User: The target is a DUF3788 family protein from Blautia, possibly a single domain of it.

Target sequence: MQVYFITLVVIGRKEMREAELLIPLCSDYVQTVFKNTKVGNGQKWLMIEGRDREILQDVFSLLQLRIGK

Starting nanobody, numbered sequentially along the chain: EVQLVESGGGLVQPGGSLRLSCAASGRTFGILKMGWFRQAPGKGRELVASINIDTGSTYYPDSVEGRFTISRDNAKRMVYLQMNSLRAEDTAVYYCAALRQDRYYRTDLYWGQGTQVTVSS

Folding the sequences together gives this model.
């Protein structure tokens, strides 16, 4: 039995350009979530399942966008 | 703290080939992925190839799949882009990029200075 958790990562208008550069370096799963998530009010609300270490690394990378400025 | 240097760009005829190289130096442990992006005049940067440094897994967008191949030599800290069947639309500055994560899980994206590839008759 595997246990997953879901992380909500919000990519705002300010981070969108940087996210578009980072996402292609992420796992195929995270790239797919990004592509399939619609922009709402200038933002993407990414629902990412924390399935494995690579996906968690991707989540941390995306969360760091605002801090990296 | 990570330095990336591209080489191998130049002028080539349509249908020709070029091989780009990227040398990484500095704090290279913790690099998770590397890739090649390109930027044509008046356009944004777009990925053309990426590789997971640990697994060797690669990714290519449709525009270059089957024509471009990314590879690595971890011992030499090198990543390569073999570009075949080049077209005028491939003309751009090509940048090497590295995604590094430190021991505190901070993630940084590093860029090289770029190397010009021109495909023209």
């Amino acid at each position: 039995m595997q246990v997953y958790f879901i992380t909500l990562v919000v990519i705002g208008r300010k981070e969108m350009r940087e996210a578009e550069l980072l996402i292609p370096l992420c796992s195929d799963y995270v790239q797919t979530v990004f592509k399939n998530t619609k922009v709402g009010n200038g933002q993407k609300w990414l629902m990412i399942e924390g399935r494995d270490r690579e996906i968690l690394q991707d989540v941390f990378s995306l969360l760091q966008l605002r801090i990296g400025k | 703290e990570v330095q990336l240097v591209e080489s191998g760009g130049g002028l080539v005829q349509p249908g020709g080939s070029l091989r780009l190289s990227c040398a990484a130096s500095g704090r290279t442990f913790g690099i998770l992925k590397m890739g090649w992006f390109r930027q044509a005049p008046g356009k944004g940067r777009e990925l053309v190839a990426s590789i997971n440094i640990d697994t060797g897994s690669t990714y290519y967008p449709d525009s270059v799949e089957g024509r471009f191949t990314i590879s690595r030599d971890n011992a030499k800290r090198m990543v390569y882009l073999q570009m075949n069947s080049l077209r005028a639309e491939d003309t751009a500055v090509y940048y090497c990029a590295a995604l590094r994560q430190d021991r505190y899980y901070r993630t940084d994206l590093y860029w090289g200075q770029g190397t010009q590839v021109t495909v023209s008759s």

All structures and binding outcomes here are computed predictions rather than measurements.

What does L109M do in the binder's CDR3?

Advisor: Leu109 only grazes the target's Leu25. The change is predicted to leave the complex about as stable, so the parent stays. Met109 reaches the target's Leu21, Leu22 and Leu25, but these extra hydrophobic contacts bring no clear gain.

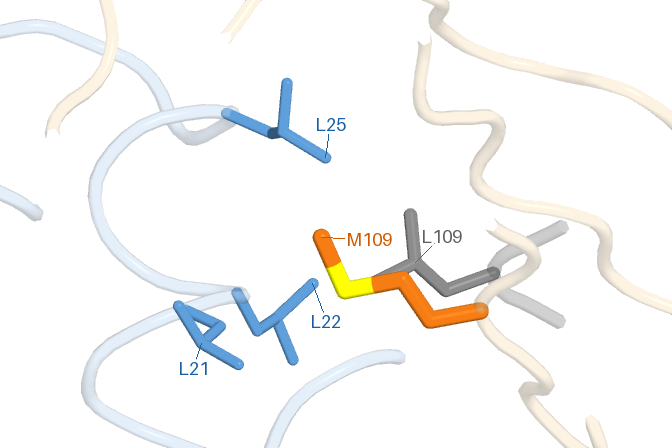
L109M beside target Leu21, Leu22 and Leu25, with the old side chain gray, the new one orange and target residues blue. Only one of the repeated predictions is pictured each time, with dashes for its possible hydrogen bonds; some don't hold up in repeat predictions, and the text doesn't count them.

User: And Y59H, in CDR2?

Advisor: Tyr59 lightly brushes the target's Pro24 and Gln31. Predicted stability is essentially unchanged, and tyrosine stays. His59 skims the target's Asp28 and Gln31, apparently trading one marginal contact for another.

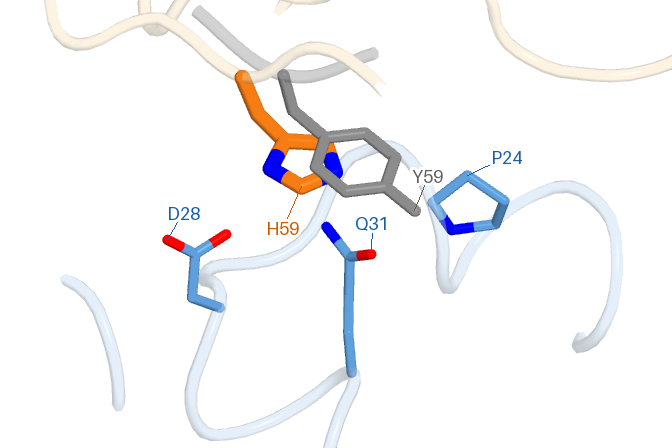
Y59H with target Pro24, Asp28 and Gln31.

User: What about G35L?

Advisor: Gly35, in CDR1, is just within reach of the target's Leu25. Leucine is predicted to destabilize the complex and is dropped. No reliable binding arrangement emerges, perhaps because a side chain here takes space that Leu25 needs.

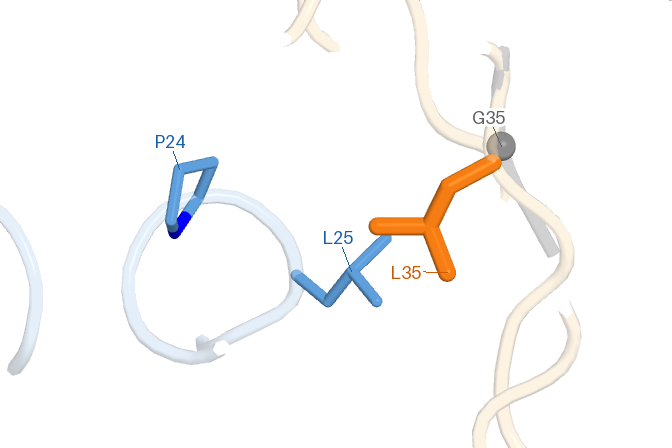
G35L laid onto the parent's pose, with target Pro24 and Leu25.

User: How does L109K fare?

Advisor: It replaces the leucine that grazes the target's Leu25, and is predicted to destabilize the complex, so it is discarded. The binder's placement becomes uncertain. A charge is probably costly beside the target's leucines.

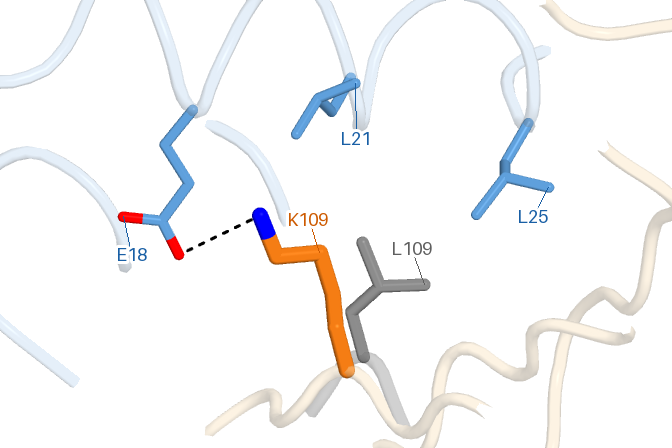
L109K with target Glu18, Leu21 and Leu25.

User: What happens with Q101N?

Advisor: Gln101, in CDR3, has faint contact with the target's Gln57 and Phe60. Shortening it has little predicted effect on stability, and glutamine remains. Asn101 rests against Phe60, so a smaller amide seems to serve equally well in this parent.

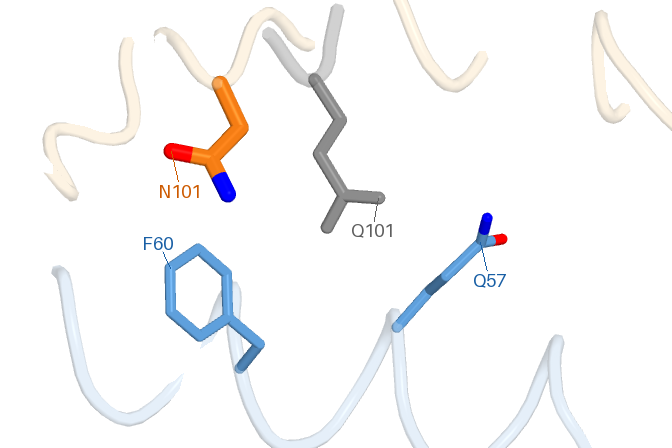
Q101N with target Gln57 and Phe60.

User: And D54R?

Advisor: Asp54, in CDR2, has no consistent contact with the target. The change is predicted to stabilize the complex, and this design becomes the parent. Arg54 has no consistent partner either, but the binder's Gln101 now lies against the target's Gln57, and Thr107 gains a backbone hydrogen bond to the target's Gln64. The binder's Lys33 loses its salt bridge to Asp58. Removing a negative charge may suit a surface bearing Glu54 and Asp58, though no direct contact explains the gain.

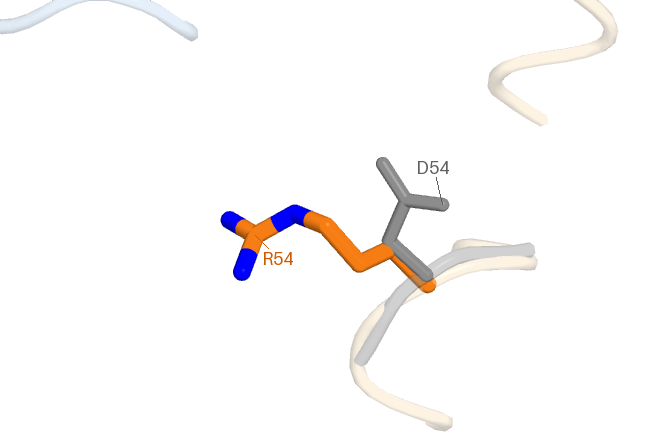
D54R, with no target residue close enough to draw.

User: What does L109F do on this parent?

Advisor: Leu109 now brushes the target's Leu21 and Leu25. Phenylalanine is predicted to destabilize the complex sharply and is not kept. The binder finds no dependable position, suggesting that a rigid ring cannot fit where flexible methionine could.

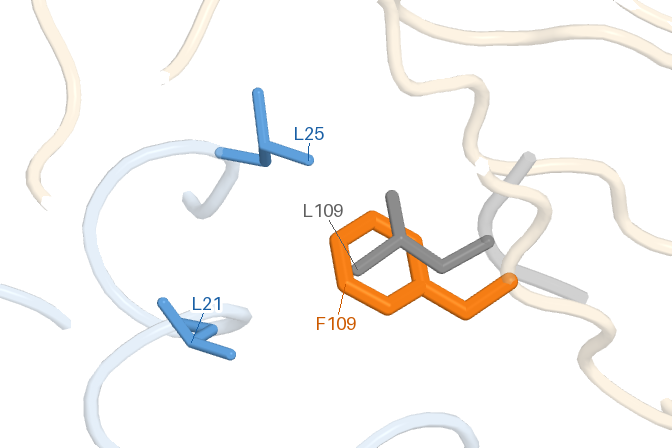
L109F with target Leu21 and Leu25.

User: And L109Y?

Advisor: The same light contacts with the target's Leu21 and Leu25 are at stake. This too is predicted to destabilize the complex greatly, so leucine stays. The arrangement is again unresolved, consistent with a site that accepts aliphatic chains but lacks room for rings.

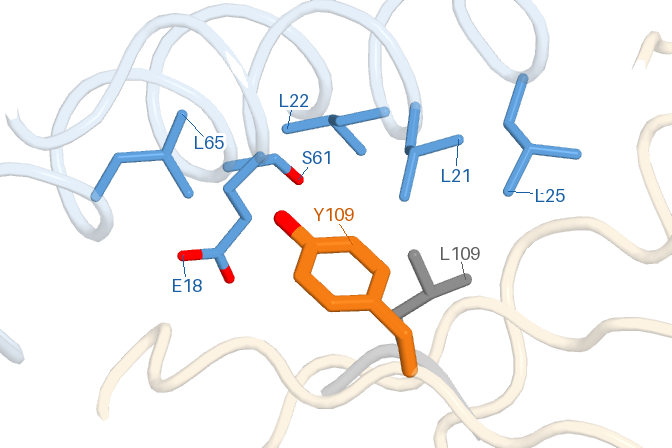
L109Y with target Glu18, Leu21, Leu22, Leu25, Ser61 and Leu65.

User: What about K33H, in CDR1?

Advisor: Lys33 lies against the target's Leu25, hydrogen bonds to its backbone and forms a salt bridge with the target's Glu54. Histidine is predicted to destabilize the complex and is set aside. It keeps both Leu25 interactions but loses the salt bridge, probably because it is shorter and mostly uncharged.

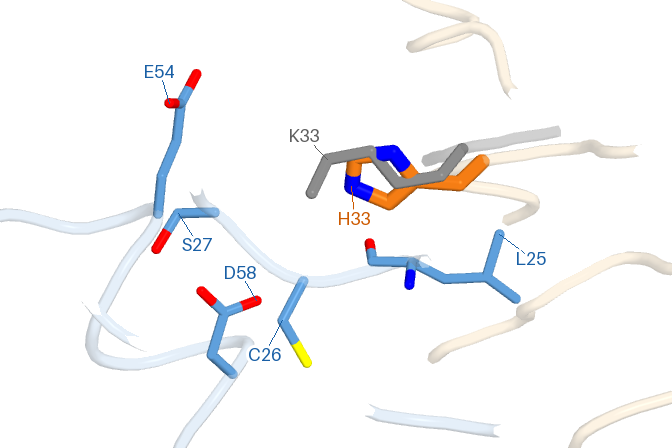
K33H with target Leu25, Cys26, Ser27, Glu54 and Asp58.

User: How does S50L do?

Advisor: Ser50, in CDR2, sits at the edge of contact with the target's Pro24 and Leu25. Leucine is predicted to destabilize the complex severely, and serine stays. No trustworthy pose results. The serine's light contact may mark a tight space that a branched chain overfills.

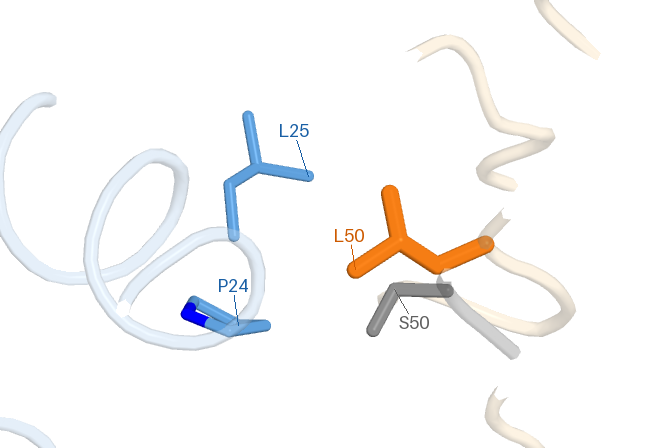
S50L with target Pro24 and Leu25.

User: And K33F?

Advisor: This replaces the lysine that engages the target's Leu25 and Glu54. It is predicted to destabilize the complex strongly and is rejected. The binder has no well-defined placement. Phenylalanine can supply neither the charge nor the side-chain hydrogen bond, which may explain why it fares worse than histidine.

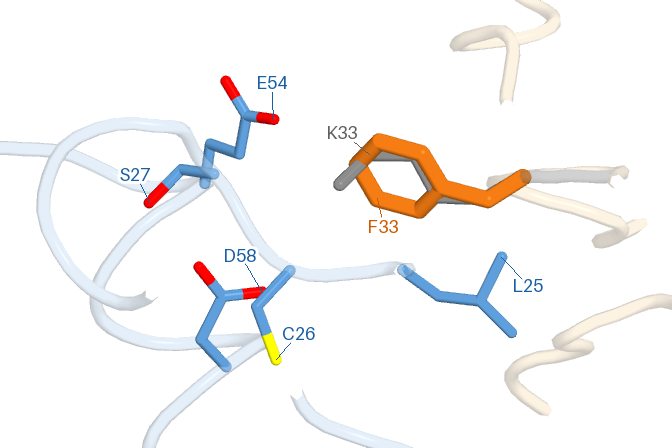
K33F laid onto the parent's pose, with target Leu25, Cys26, Ser27, Glu54 and Asp58.

User: What comes of Q101Y?

Advisor: Gln101 lies against the target's Gln57. Tyrosine is predicted to destabilize the complex, so it is not adopted. It still meets Gln57, and the binder's Leu109 settles against the target's Leu21. These contacts don't explain the loss, though a compact amide may fit better than a ring.

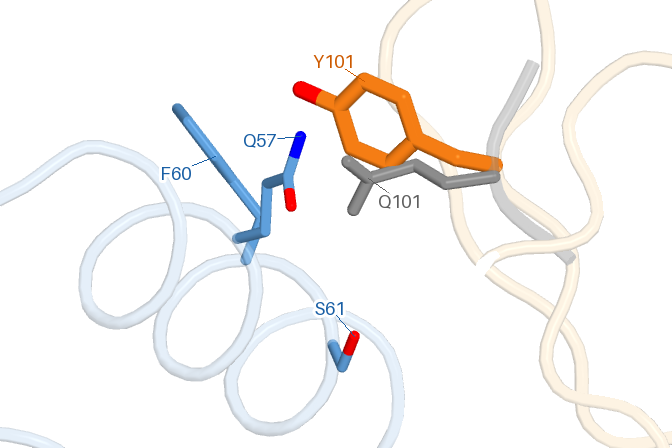
Q101Y with target Gln57, Phe60 and Ser61.

User: What about L32Y?

Advisor: Leu32, in CDR1, also rests on the target's Gln57. The change is predicted to stabilize the complex and joins D54R in the parent. Tyr32 keeps that contact, and the binder's Gln101 gains a hydrogen bond to Gln57, while Tyr105 loses a backbone hydrogen bond to the target's Gln64. The broad ring may help hold Gln57 where Gln101 can pair with it.

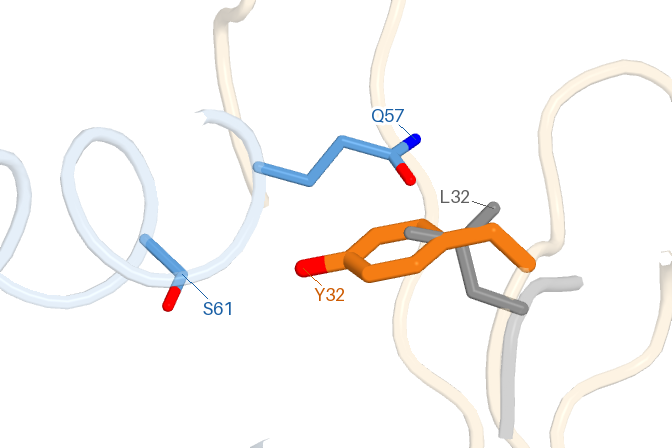
L32Y with target Gln57 and Ser61.

User: And Y105E, in CDR3?

Advisor: Tyr105 leans on the target's Phe60. Glutamate is predicted to destabilize the complex, and tyrosine remains. Glu105 still reaches Phe60, but the binder's Gln101 loses its hydrogen bond to the backbone of the target's Gln57. A carboxylate is probably a poorer neighbour for Phe60 than another ring.

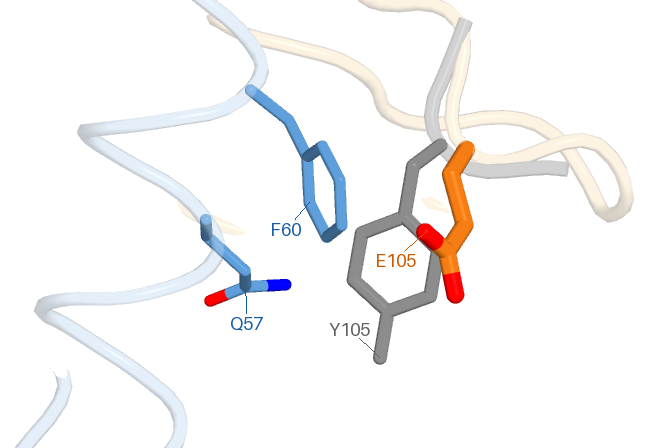
Y105E with target Gln57 and Phe60.

User: What does K33F do with Tyr32 beside it?

Advisor: Lys33 still bonds to the target's Leu25 backbone and Glu54. Once more, the change is predicted to destabilize the complex greatly and is dropped. No convincing pose forms, so Tyr32 apparently cannot make up for those polar bonds.

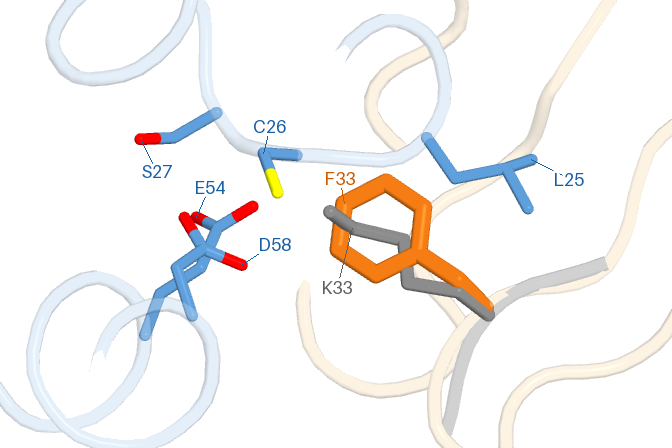
K33F laid onto the parent's pose, with target Leu25, Cys26, Ser27, Glu54 and Asp58.

User: How about Y59L?

Advisor: Tyr59 makes only glancing contact with the target's Pro24 and Gln31. Leucine is predicted to stabilize the complex and is carried into the parent. Leu59 sits against the target's Asp28, and the binder's Arg54 now meets the target's Arg53 despite their like charges. Leucine cannot pair with a carboxylate, so the gain probably reflects a closer fit than either tyrosine or histidine achieves.

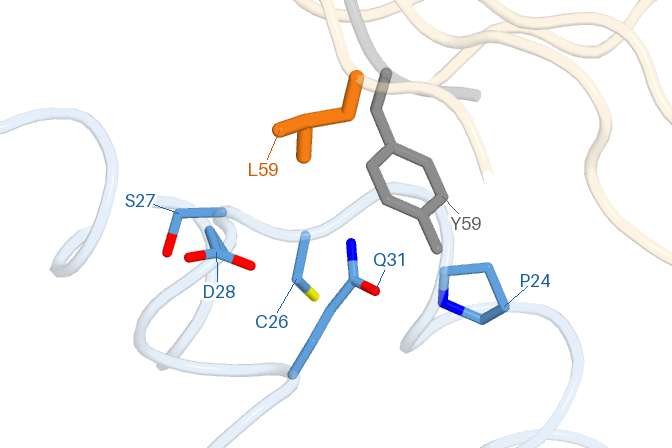
Y59L with target Pro24, Cys26, Ser27, Asp28 and Gln31.

User: And T107L?

Advisor: Thr107, in CDR3, contacts the target's Ser61 and makes a backbone hydrogen bond with its Gln64. The change is predicted to destabilize the complex substantially, so threonine stays. Leu107 keeps both interactions and adds the target's Phe60, but the binder's Tyr105 loses Phe60, Gln101 loses its bond to the Gln57 backbone, and Arg54 leaves Arg53. The larger side chain seems to displace its neighbours.

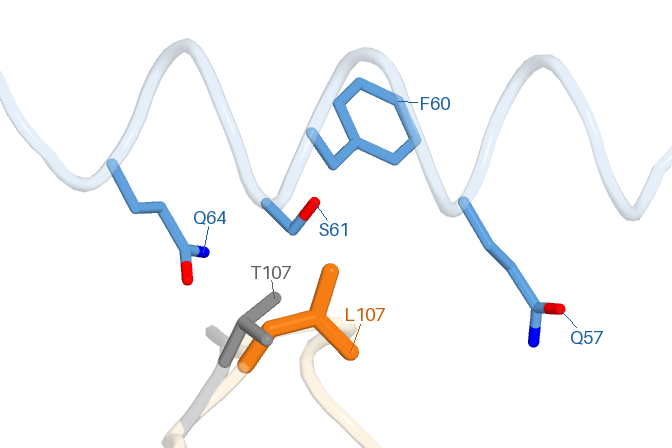
T107L with target Gln57, Phe60, Ser61 and Gln64.

User: What does G35P do?

Advisor: Gly35 only just reaches the target's Leu25. Proline is predicted to destabilize the complex heavily and is discarded. Pro35 and the binder's Leu47 both press against Leu25, but Lys33 loses its salt bridge to the target's Glu54, Arg54 loses Arg53, and Leu59 loses Asp28. As with leucine, added bulk probably disturbs the fit, and proline may also strain the strand.

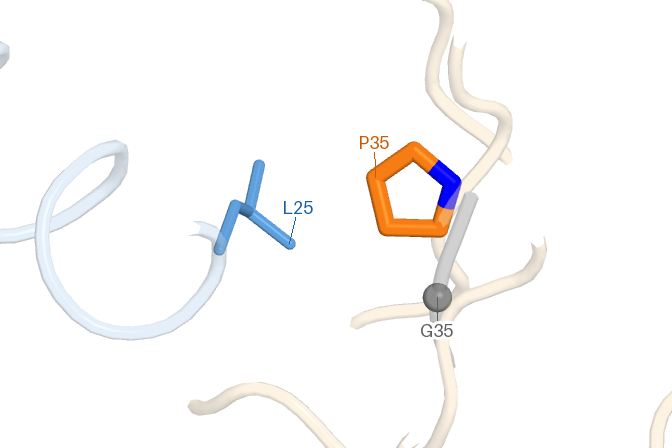
G35P with target Leu25.

User: And K33F with Leu59 in place?

Advisor: Lys33 retains its bonds to the target's Leu25 backbone and Glu54. Here too the change is predicted to destabilize the complex severely, and lysine stays. The binder adopts a different pose, with Phe33 against the target's Phe5, Leu56 and Phe60. These hydrophobic contacts apparently cannot replace the arrangement that lysine anchors.

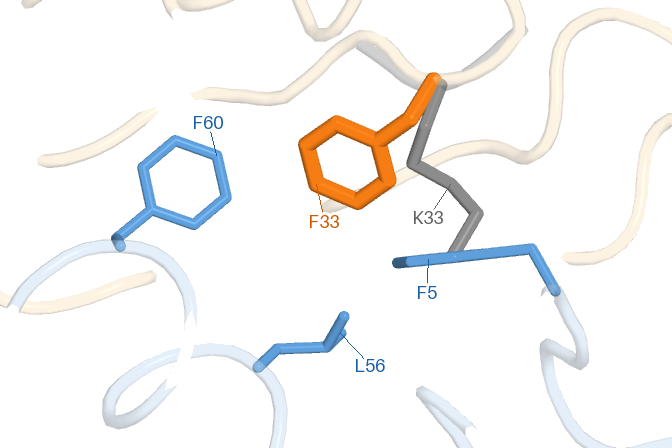
K33F with the parent laid onto the new pose, showing target Phe5, Leu56 and Phe60.

User: Which design comes out best?

Advisor: The combination L32Y+D54R+Y59L is predicted to stabilize the complex greatly relative to the start, with moderate confidence in the modelled interface.

Final sequence: EVQLVESGGGLVQPGGSLRLSCAASGRTFGIYKMGWFRQAPGKGRELVASINIRTGSTLYPDSVEGRFTISRDNAKRMVYLQMNSLRAEDTAVYYCAALRQDRYYRTDLYWGQGTQVTVSS

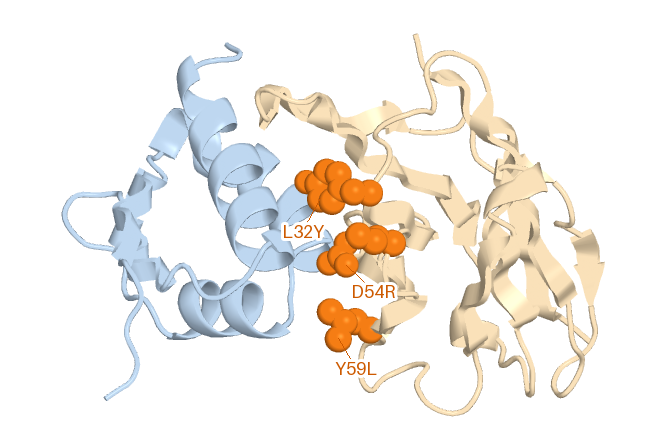
The final complex, with the target pale blue, the binder pale orange and the side chains that differ from the start as orange spheres.

User: What does this target want from a binder?

Advisor: The predictions favor hydrophobic cover for the target's Leu21, Leu22, Pro24 and Leu25, supplied by the binder's Phe37, Leu47, Leu99 and Trp111, although no design changes those residues. Beside this patch, they favor lysine at binder position 33, long and charged, to reach the target's Leu25 backbone and Glu54.

Along the target's helix from Gln57 to Gln64, they favor the binder's Tyr32 and the amide of Gln101 at Gln57, the ring of Tyr105 at Phe60, and compact Thr107 at Ser61 and Gln64. In CDR2, they prefer leucine at 59 and arginine over aspartate at 54, the latter for uncertain reasons.

They also favor keeping the binder's Gly35 and Ser50 small and position 109 aliphatic. The changes to avoid are rings at 33, 101 or 109, lysine at 109, glutamate at 105 and added bulk at 35, 50 or 107. An extra hydrophobic contact brings no predicted benefit when it costs the interactions around it.